# Tuning a nanobody against a CheW-like protein

The starting design is a 124-residue nanobody, modelled with all three binding loops (CDR1, CDR2 and CDR3) against its target, a CheW-like domain-containing protein from Verrucomicrobiota. The structures and binding effects described here may be plausible, but they are computed, not measured.

Target sequence: MKHRQFITFFIGDDLFGVDILLVREINRNFEVTPVDRAPSFVHGLLNLRGQIVTVINLALRLGLESKSPSSKTCSIIFKTNKDLSALQIEDFSQETSPDLVGLLVDKVGDVLIFDEEDIDHMPILSERIGSKFVNGVIKLNDRLLVTLNVSALFEFN

Starting nanobody: QVQLVESGGGLVQAGDSLTLSCAASGRTSSILTMGWFRQHPGKEREFVASINWGLRDTYYADSVKGRFTISRDDVKNMVYLQMNSLKPEDTAVYYCAAAELLGENTDPEDYDYWGQGTQVTVSS

Folding the sequences together gives this model.
């Protein structure tokens, strides 16, 4: 039986998650250099210790309402595809991006652990969120956890 | 809220080994990084080691690399610092810390919760 660990995060009251193995770093530094003529959901370029990370606003990417940053606002920065392959994890097929990329989120939640069987890969989705960005849904006691297709989020242009 | 309690400090001789433990309680599911810092008399706290939740990434200060090992028991909510080949300059108060951030987290300001510290004294 295979267990999956998800880092969870919020946009408003909506709960999202990704496999924690995809994550390189989570920090509170969301100060960026704007990018002219980028899509509106591109937050900007973050300088992470000399490396440039393209950060997108997750709310805007999903077509949800975006709120002003608060003290809880975080950037979730992903491992690159090269980083992931270097880990040599068996039966791990998820991808992120060839480049350093990140998501701006309203607030980070808990790390949650599920069996692979708990993930509904063919959920009945609300019209608010495009199905291409959803990897699956997990039913919690009081809400749904929407797992995101990270590579799809960063496929633009 | 999260509470951290260190244990395992004491007086040892140079060359000895010692294991520090840190027990976390409260809302521990929000903790993404655990770390150890130490404070020499009259000095600022300095980074010793850190470990990320579930990713098994560990980071060490140069002064302890190869001698100290940080480890984590997620079931017991425990973090350990195995200290081998202790030197008199390792004498300090050792602090456990926890962050709701993920990364190397070598800066004390990255950490949201702190223990009260445990004294380690290494005699020559």
């Amino acid at each position: 039986m295979k267990h999956r660990q998800f880092i969870t995060f919020f946009i408003g009251d909506d709960l999202f998650g990704v496999d924690i193995l995809l994550v390189r770093e989570i920090n509170r530094n969301f100060e960026v250099t704007p990018v002219d003529r980028a899509p509106s959901f591109v937050h900007g370029l973050l300088n992470l210790r000399g490396q440039i990370v393209t950060v997108i606003n997750l709310a805007l990417r999903l077509g949800l309402e975006s709120k002003s940053p608060s003290s809880k606002t975080c950037s979730i920065i992903f491992k690159t595809n090269k980083d992931l392959s270097a880990l040599q994890i068996e039966d791990f097929s998820q991808e992120t991006s060839p480049d350093l990329v990140g998501l701006l989120v309203d607030k980070v939640g808990d790390v949650l652990i599920f069996d692979e069987e708990d993930i509904d890969h063919m959920p009945i989705l609300s019209e608010r969120i495009g199905s291409k960005f959803v990897n699956g849904v997990i039913k919690l006691n009081d809400r749904l956890l929407v797992t995101l297709n990270v590579s799809a989020l960063f496929e633009f242009n | 809220q999260v509470q951290l309690v260190e244990s395992g400090g004491g007086l040892v001789q140079a060359g000895d080994s010692l294991t520090l433990s840190c027990a976390a309680s409260g809302r521990t599911s929000s903790i993404l990084t655990m770390g150890w810092f130490r404070q020499h008399p009259g000095k600022e706290r300095e980074f010793v080691a850190s470990i990320n939740w579930g990713l098994r990434d560990t980071y060490y200060a140069d002064s302890v690399k190869g001698r100290f090992t940080i480890s984590r028991d997620d079931v017991k909510n425990m973090v350990y610092l195995q200290m081998n080949s202790l030197k008199p300059e390792d004498t300090a108060v050792y602090y456990c810390a926890a962050a709701e951030l993920l990364g190397e987290n070598t800066d004390p300001e990255d950490y949201d919760y702190w223990g009260q510290g445990t004294q380690v004294t290494v005699s020559s």

In CDR1, Arg27 forms a salt bridge with target Asp110, Ser29 hydrogen-bonds to the same aspartate, and Leu32 rests on target Ile7. CDR2 covers hydrophobic ground, with Trp53 on target Val111 and Leu55 on target Ile20 and Leu21. In CDR3, Leu101 lies against target Asn27 and Arg28, Leu102 makes a backbone hydrogen bond with target Ile26, and Asp112 pairs with target Arg28.

Each round mutates the template, meaning the best nanobody so far.

Round 1. Q: What does Gly54Leu do in CDR2? A: It is predicted to be harmful. Glycine only grazes target Gln5, while leucine packs against Gln5 and Ile20, and binder Trp53 also reaches that isoleucine. The added contacts don't explain the result, though the loop may need glycine's backbone freedom.

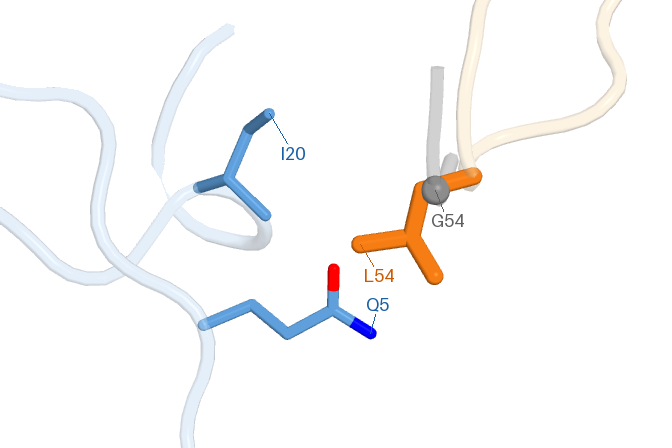
Gly54Leu beside target Gln5 and Ile20, with the old side chain in gray, the new one in orange and target residues in blue. Each close-up shows one of several predicted models, with close polar atoms joined by dashes; the discussion ignores those that don't recur across predictions.

Round 2. Q: How do Glu100Asp and Leu102Phe fare in CDR3? A: The design is far less likely to bind, by the model. Asp100 gains a salt bridge with target Arg28, and Phe102 keeps the backbone bond while reaching target Ile7 and Ile20. Binder Leu32 loses its packing on Ile7, so the ring may be crowding it out, but neither mutation is tested alone.

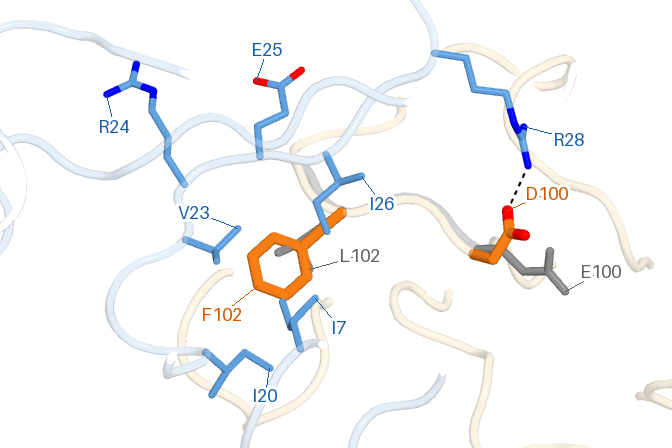
Leu102Phe and Glu100Asp with target Ile7, Ile20, Ile26 and Arg28.

Round 3. Q: What if both CDR3 leucines turn polar, through Leu101Thr and Leu102Arg? A: This is predicted to be very harmful. The leucines cover target residues 26 to 28, and without them the nanobody cannot be placed with confidence. That suggests this stretch needs hydrophobic partners.

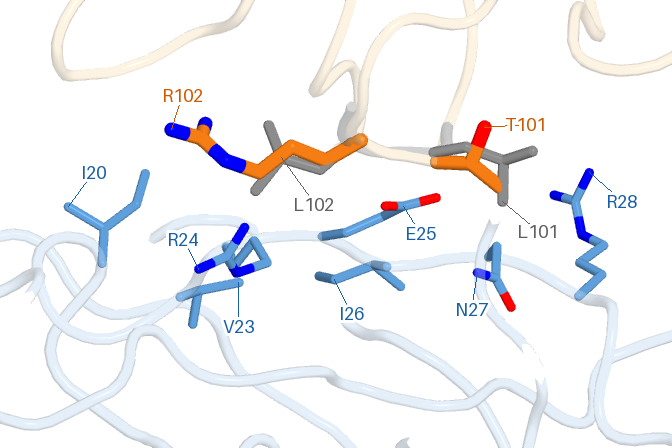
Leu101Thr and Leu102Arg near target Ile20 and Val23 through Arg28.

Round 4. Q: What happens with Asp112Asn in CDR3? A: Binding becomes less likely, by the model. Asparagine has nearly the same shape but no charge, and the salt bridge with target Arg28 fades to a passing touch. The charge is probably what matters here.

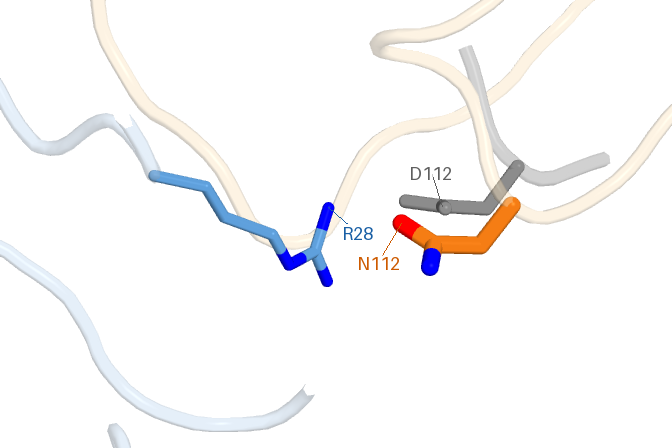
Asp112Asn beside target Arg28.

Round 5. Q: How does CDR1 take Ser29Leu with Leu32Val? A: The pair is predicted to be strongly harmful. Leu29 shows a backbone bond to target Val111 but lacks serine's hydrogen bond to target Asp110, and the shorter Val32 hardly reaches target Ile7. Either loss could be responsible.

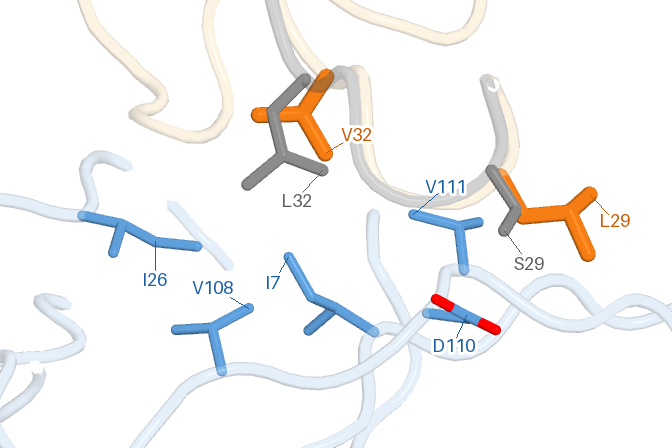
Ser29Leu and Leu32Val with target Ile7, Asp110 and Val111.

Round 6. Q: What about two isoleucines, Ser29Ile and Leu102Ile? A: By the model, this design is less likely to bind. Ile102 preserves both the packing and the backbone bond with target Ile26. Ile29 touches target Asp110 without hydrogen-bonding to it, which is the visible loss, although the new branching at 102 may also count.

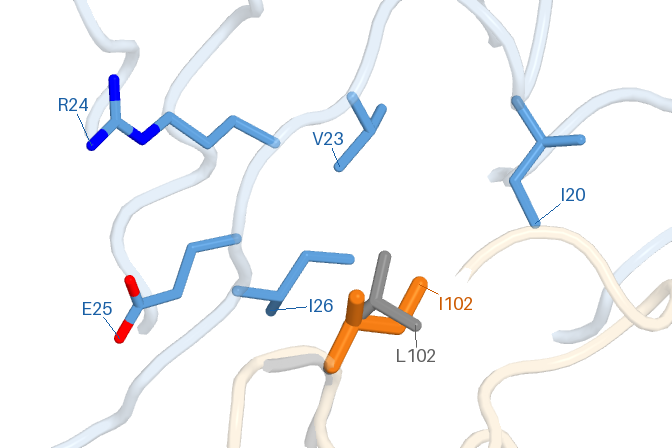
Leu102Ile near target Ile20 and Val23 through Ile26.

Round 7. Q: What comes of Glu100Asp with Asp112Met? A: The combination is predicted to be very harmful, and no reliable placement emerges. Methionine cannot form the salt bridge with target Arg28, and an aspartate at binder position 100 apparently does not make up for it.

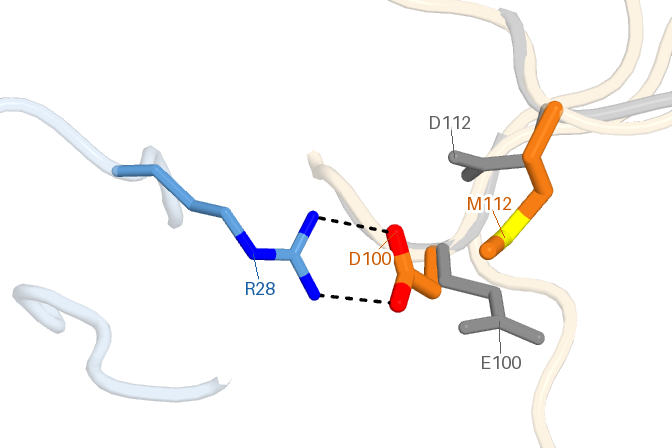
Glu100Asp and Asp112Met with target Arg28.

Round 8. Q: How does Ser29Lys do alongside Gly54Leu? A: The nanobody is less likely to bind, by the model. Despite its positive charge, Lys29 forms no salt bridge with target Asp110, and it trades serine's hydrogen bond for a backbone bond to target Val111. Leu54 packs against target Gln5, Ile20 and Val111, while binder Leu32 slips off target Ile7. Gly54Leu is already unfavorable alone, so lysine's share is unclear.

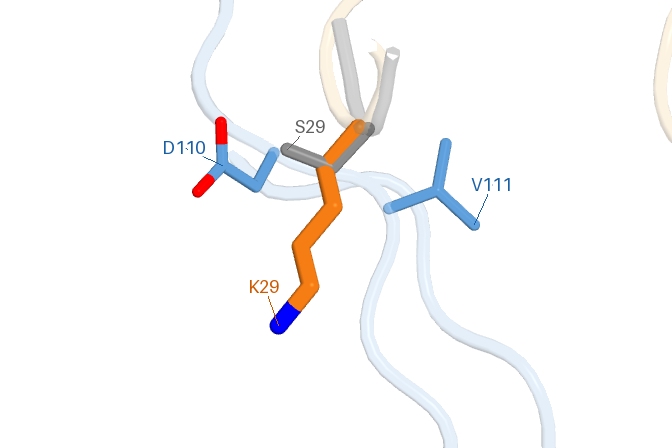
Ser29Lys beside target Asp110 and Val111.

Round 9. Q: What does Leu32Met do by itself? A: It is predicted to be highly harmful. The side chain stays hydrophobic but packs against target Val111 instead of Ile7, suggesting that leucine's particular shape matters. The starting design is still the template.

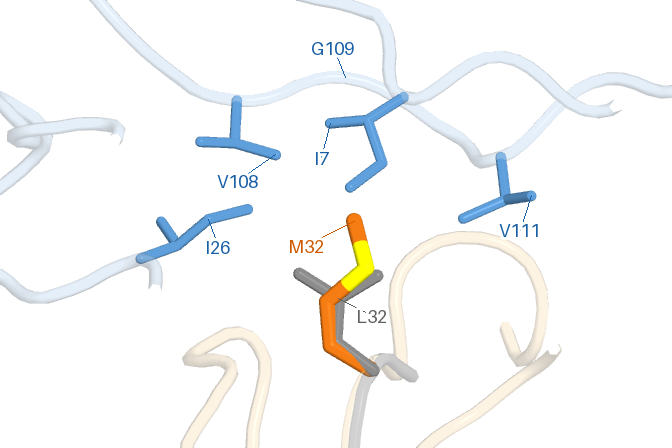
Leu32Met among target Ile7, Ile26, Val108 and Val111.

Round 10. Q: And Ser30Ile, in CDR1? A: This mutation is predicted to be helpful and enters the template. Serine only brushes target Asp110, whereas the larger isoleucine packs against it. In CDR2, Trp53 gains contact with target Ile20 and Leu55 with target Leu87, so the whole nanobody may sit more snugly.

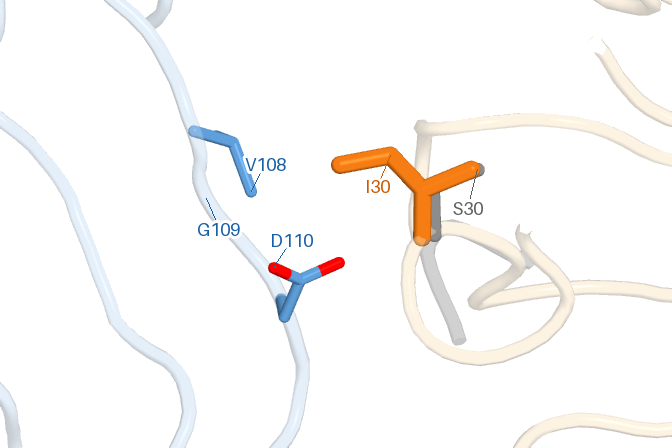
Ser30Ile beside target Val108, Gly109 and Asp110.

Round 11. Q: What if that position turns polar again, with Ile30Gln? A: Binding is less likely, by the model. Glutamine adds a hydrogen bond to target Asp110, but binder Leu55 loses target Leu87. A new hydrogen bond, which must compete with water, may not repay lost hydrophobic packing.

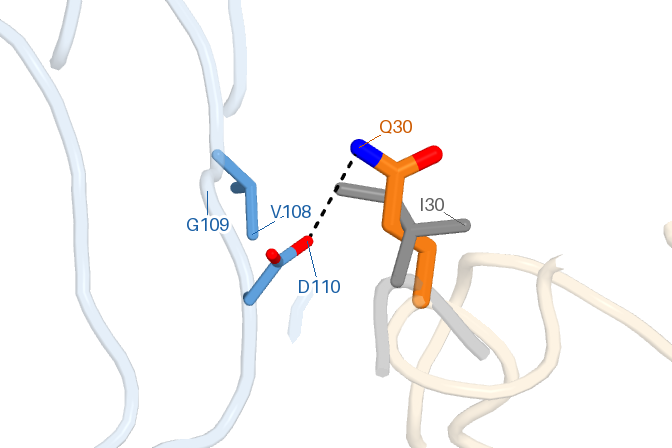
Ile30Gln beside target Val108, Gly109 and Asp110.

Round 12. Q: How do Trp53Arg in CDR2 and Asp110Glu in the binder's own CDR3 fare? A: The design is more likely to bind, by the model, and both mutations carry forward. Arg53 loses the hydrogen bond that tryptophan makes to target Gln5 in this template, yet still packs against target Ile20 and Val111, plausibly through its long aliphatic stem. Binder residue 110 only skims target Arg28 before and after. These contacts don't explain the gain.

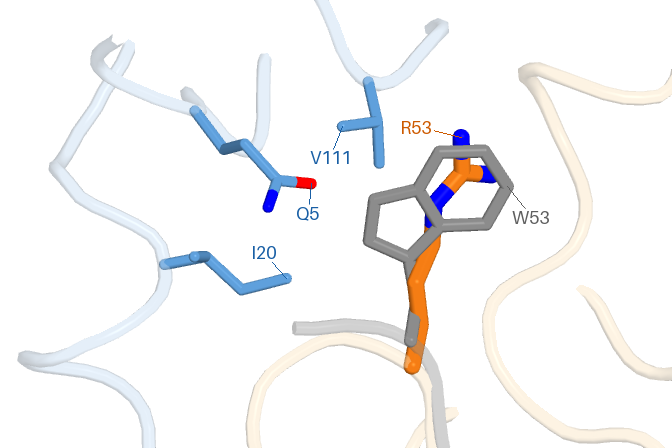
Trp53Arg with target Gln5, Ile20 and Val111.

Round 13. Q: What follows from Ile30Lys with Leu32Ile? A: They are predicted to be very harmful together. Lys30 gives up isoleucine's packing on target Gly109 and Asp110, and binder Leu55 leaves target Leu87. Ile32 settles on target Val111, which leucine only touches lightly, and binder Leu102 gains target Arg24, but these additions seem not to compensate.

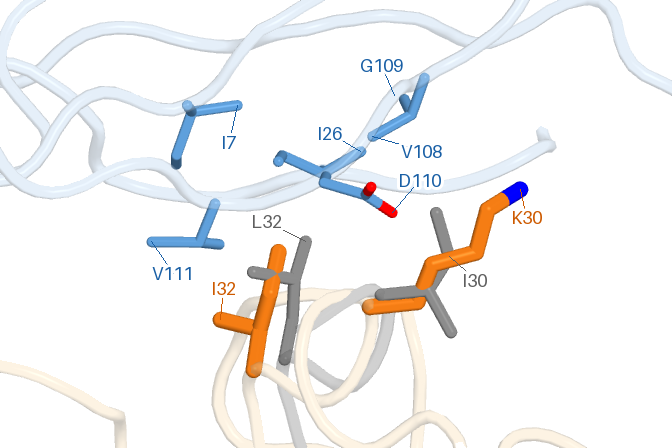
Ile30Lys and Leu32Ile with target Ile7, Ile26 and Val108 through Val111.

Round 14. Q: What is the effect of Ser29Glu? A: By the model, binding is much less likely. The backbone bond to target Val111, by now part of the template, survives. However, serine's hydrogen bond to target Asp110 gives way to two neighboring negative charges, and binder Ile30 loses target Gly109. Repulsion probably adds to the cost of the missing bond.

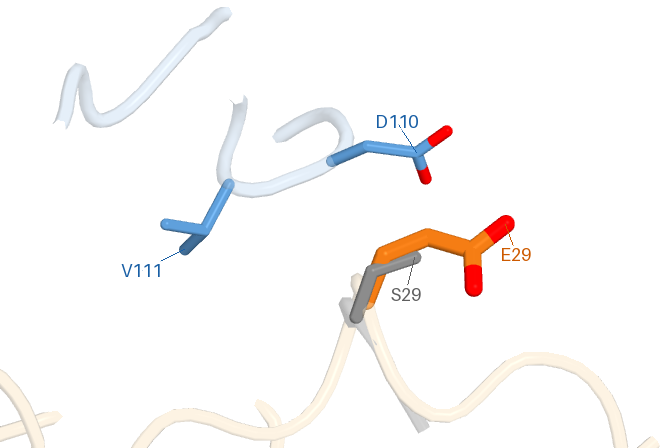
Ser29Glu beside target Asp110 and Val111.

Round 15. Q: How about the hydrophobic swaps Ile30Val and Leu101Phe? A: These are predicted to be strongly harmful. Val30 scarcely reaches target Asp110, and Phe101 only grazes target Ile26, where leucine covers Ile26 through Arg28. New polar contacts appear, including a salt bridge from binder Asp57 to target Lys79, but Leu55 loses target Leu87 and Asp112 loses its bridge to target Arg28. The nanobody appears to shift on the surface.

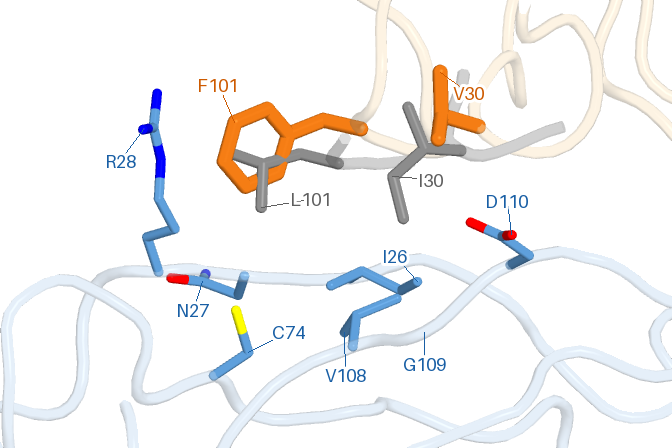
Leu101Phe and Ile30Val with target Ile26 through Arg28 and Val108 through Asp110.

Round 16. Q: What do Arg53Pro and Leu55His do to CDR2? A: They make binding less likely, by the model. Pro53 keeps target Ile20 but drops Val111, while His55 keeps target Leu87 but drops Leu21. Other loops lose contacts too, including the salt bridge to target Arg28. Thinner cover of the hydrophobic patch is a plausible cause.

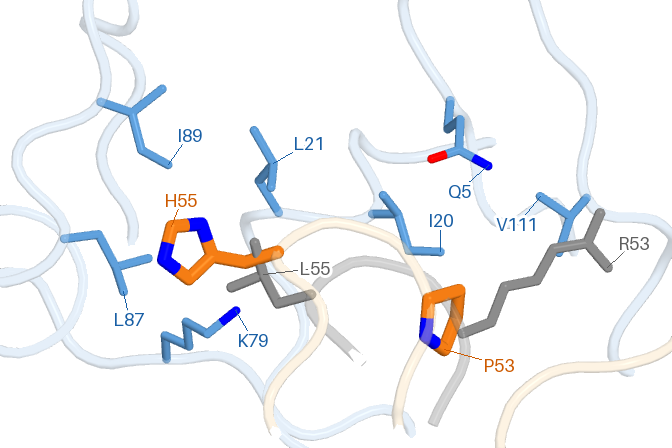
Arg53Pro and Leu55His with target Ile20, Leu21, Leu87 and Val111.

Round 17. Q: What happens with Ser29Gln and Leu101Lys? A: The pair is predicted to be very harmful. Gln29 loses the hydrogen bond to target Asp110, and Lys101 finds no lasting contact in place of leucine's packing. Binder Ile30 and Leu55 also let go of target Gly109 and Leu87, respectively.

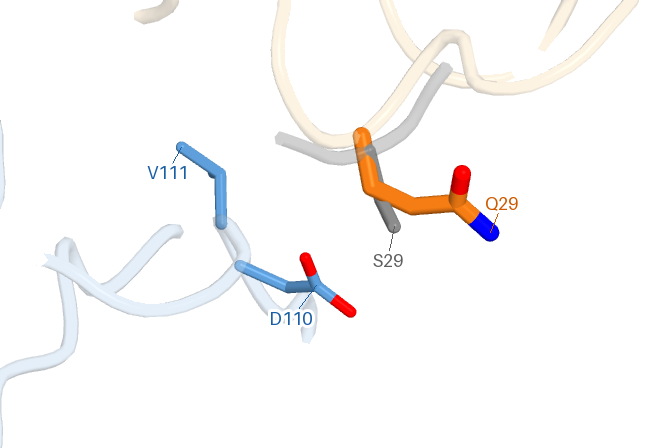
Ser29Gln beside target Asp110 and Val111.

Round 18. Q: How do Arg56Gly in CDR2 and Leu101Ile in CDR3 fare? A: Together they are predicted to be helpful, and both join the template. Ile101 covers the same target residues as leucine, Ile26 through Arg28, and binder position 56 has no stable contact either way. The contacts leave the gain unexplained, and neither mutation can take sole credit.

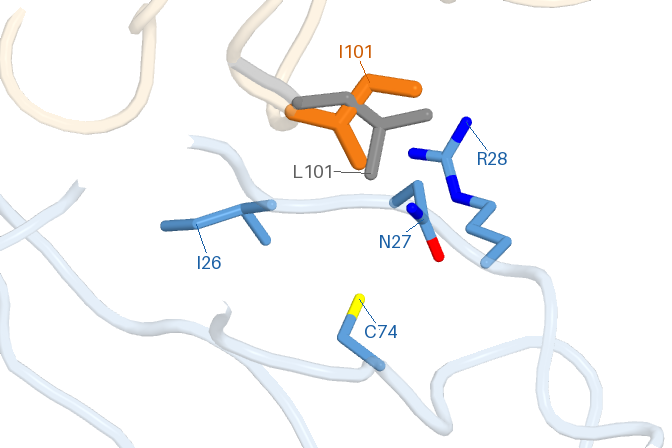
Leu101Ile with target Ile26, Asn27, Arg28 and Cys74.

That template is the best design overall. It carries Ser30Ile, Trp53Arg, Arg56Gly, Leu101Ile and Asp110Glu, has a confidently predicted interface, and is far more likely to bind than the start, by the model.

Final nanobody: QVQLVESGGGLVQAGDSLTLSCAASGRTSIILTMGWFRQHPGKEREFVASINRGLGDTYYADSVKGRFTISRDDVKNMVYLQMNSLKPEDTAVYYCAAAEILGENTDPEEYDYWGQGTQVTVSS

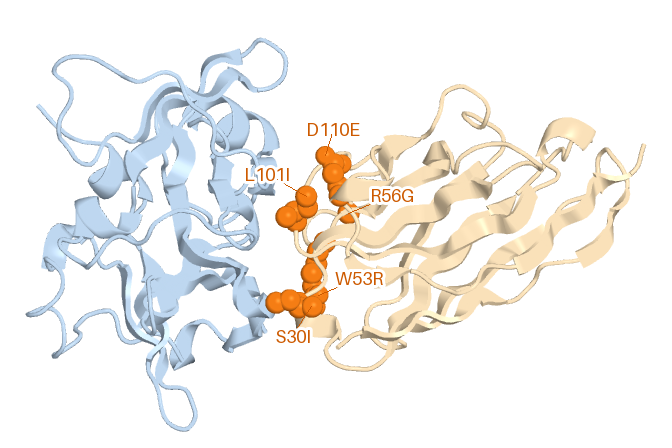
The final complex, with the target in pale blue, the nanobody in pale orange and side chains that differ from the start as orange spheres.

So what does this target want? The predictions favor two polar anchors. Target Asp110 takes a salt bridge from binder Arg27 and a hydrogen bond from the small Ser29, a bond that none of the replacements tried preserves. Target Arg28 takes a negative charge from binder Asp112. Backbone bonds from Ser29 to target Val111 and from Leu102 to target Ile26 complete the polar framework.

Around these anchors, the predictions favor aliphatic packing from the binder: isoleucine at 30, leucine at 55 against target Leu21 and Leu87, isoleucine or leucine at 101, and leucine at 102. Position 53 appears to need enough reach to span target Ile20 and Val111. Binder Leu32 and Gly54 are best kept, although neither is a prominent contact in the final model.

The predictions argue against a negative charge at binder position 29 or a neutral residue at 112. Designs with polar or aromatic residues at 101 or 102 also fare badly, though those mutations always come paired with another. Extra contacts alone are a poor guide, since several designs gain them and still become less likely to bind, by the model.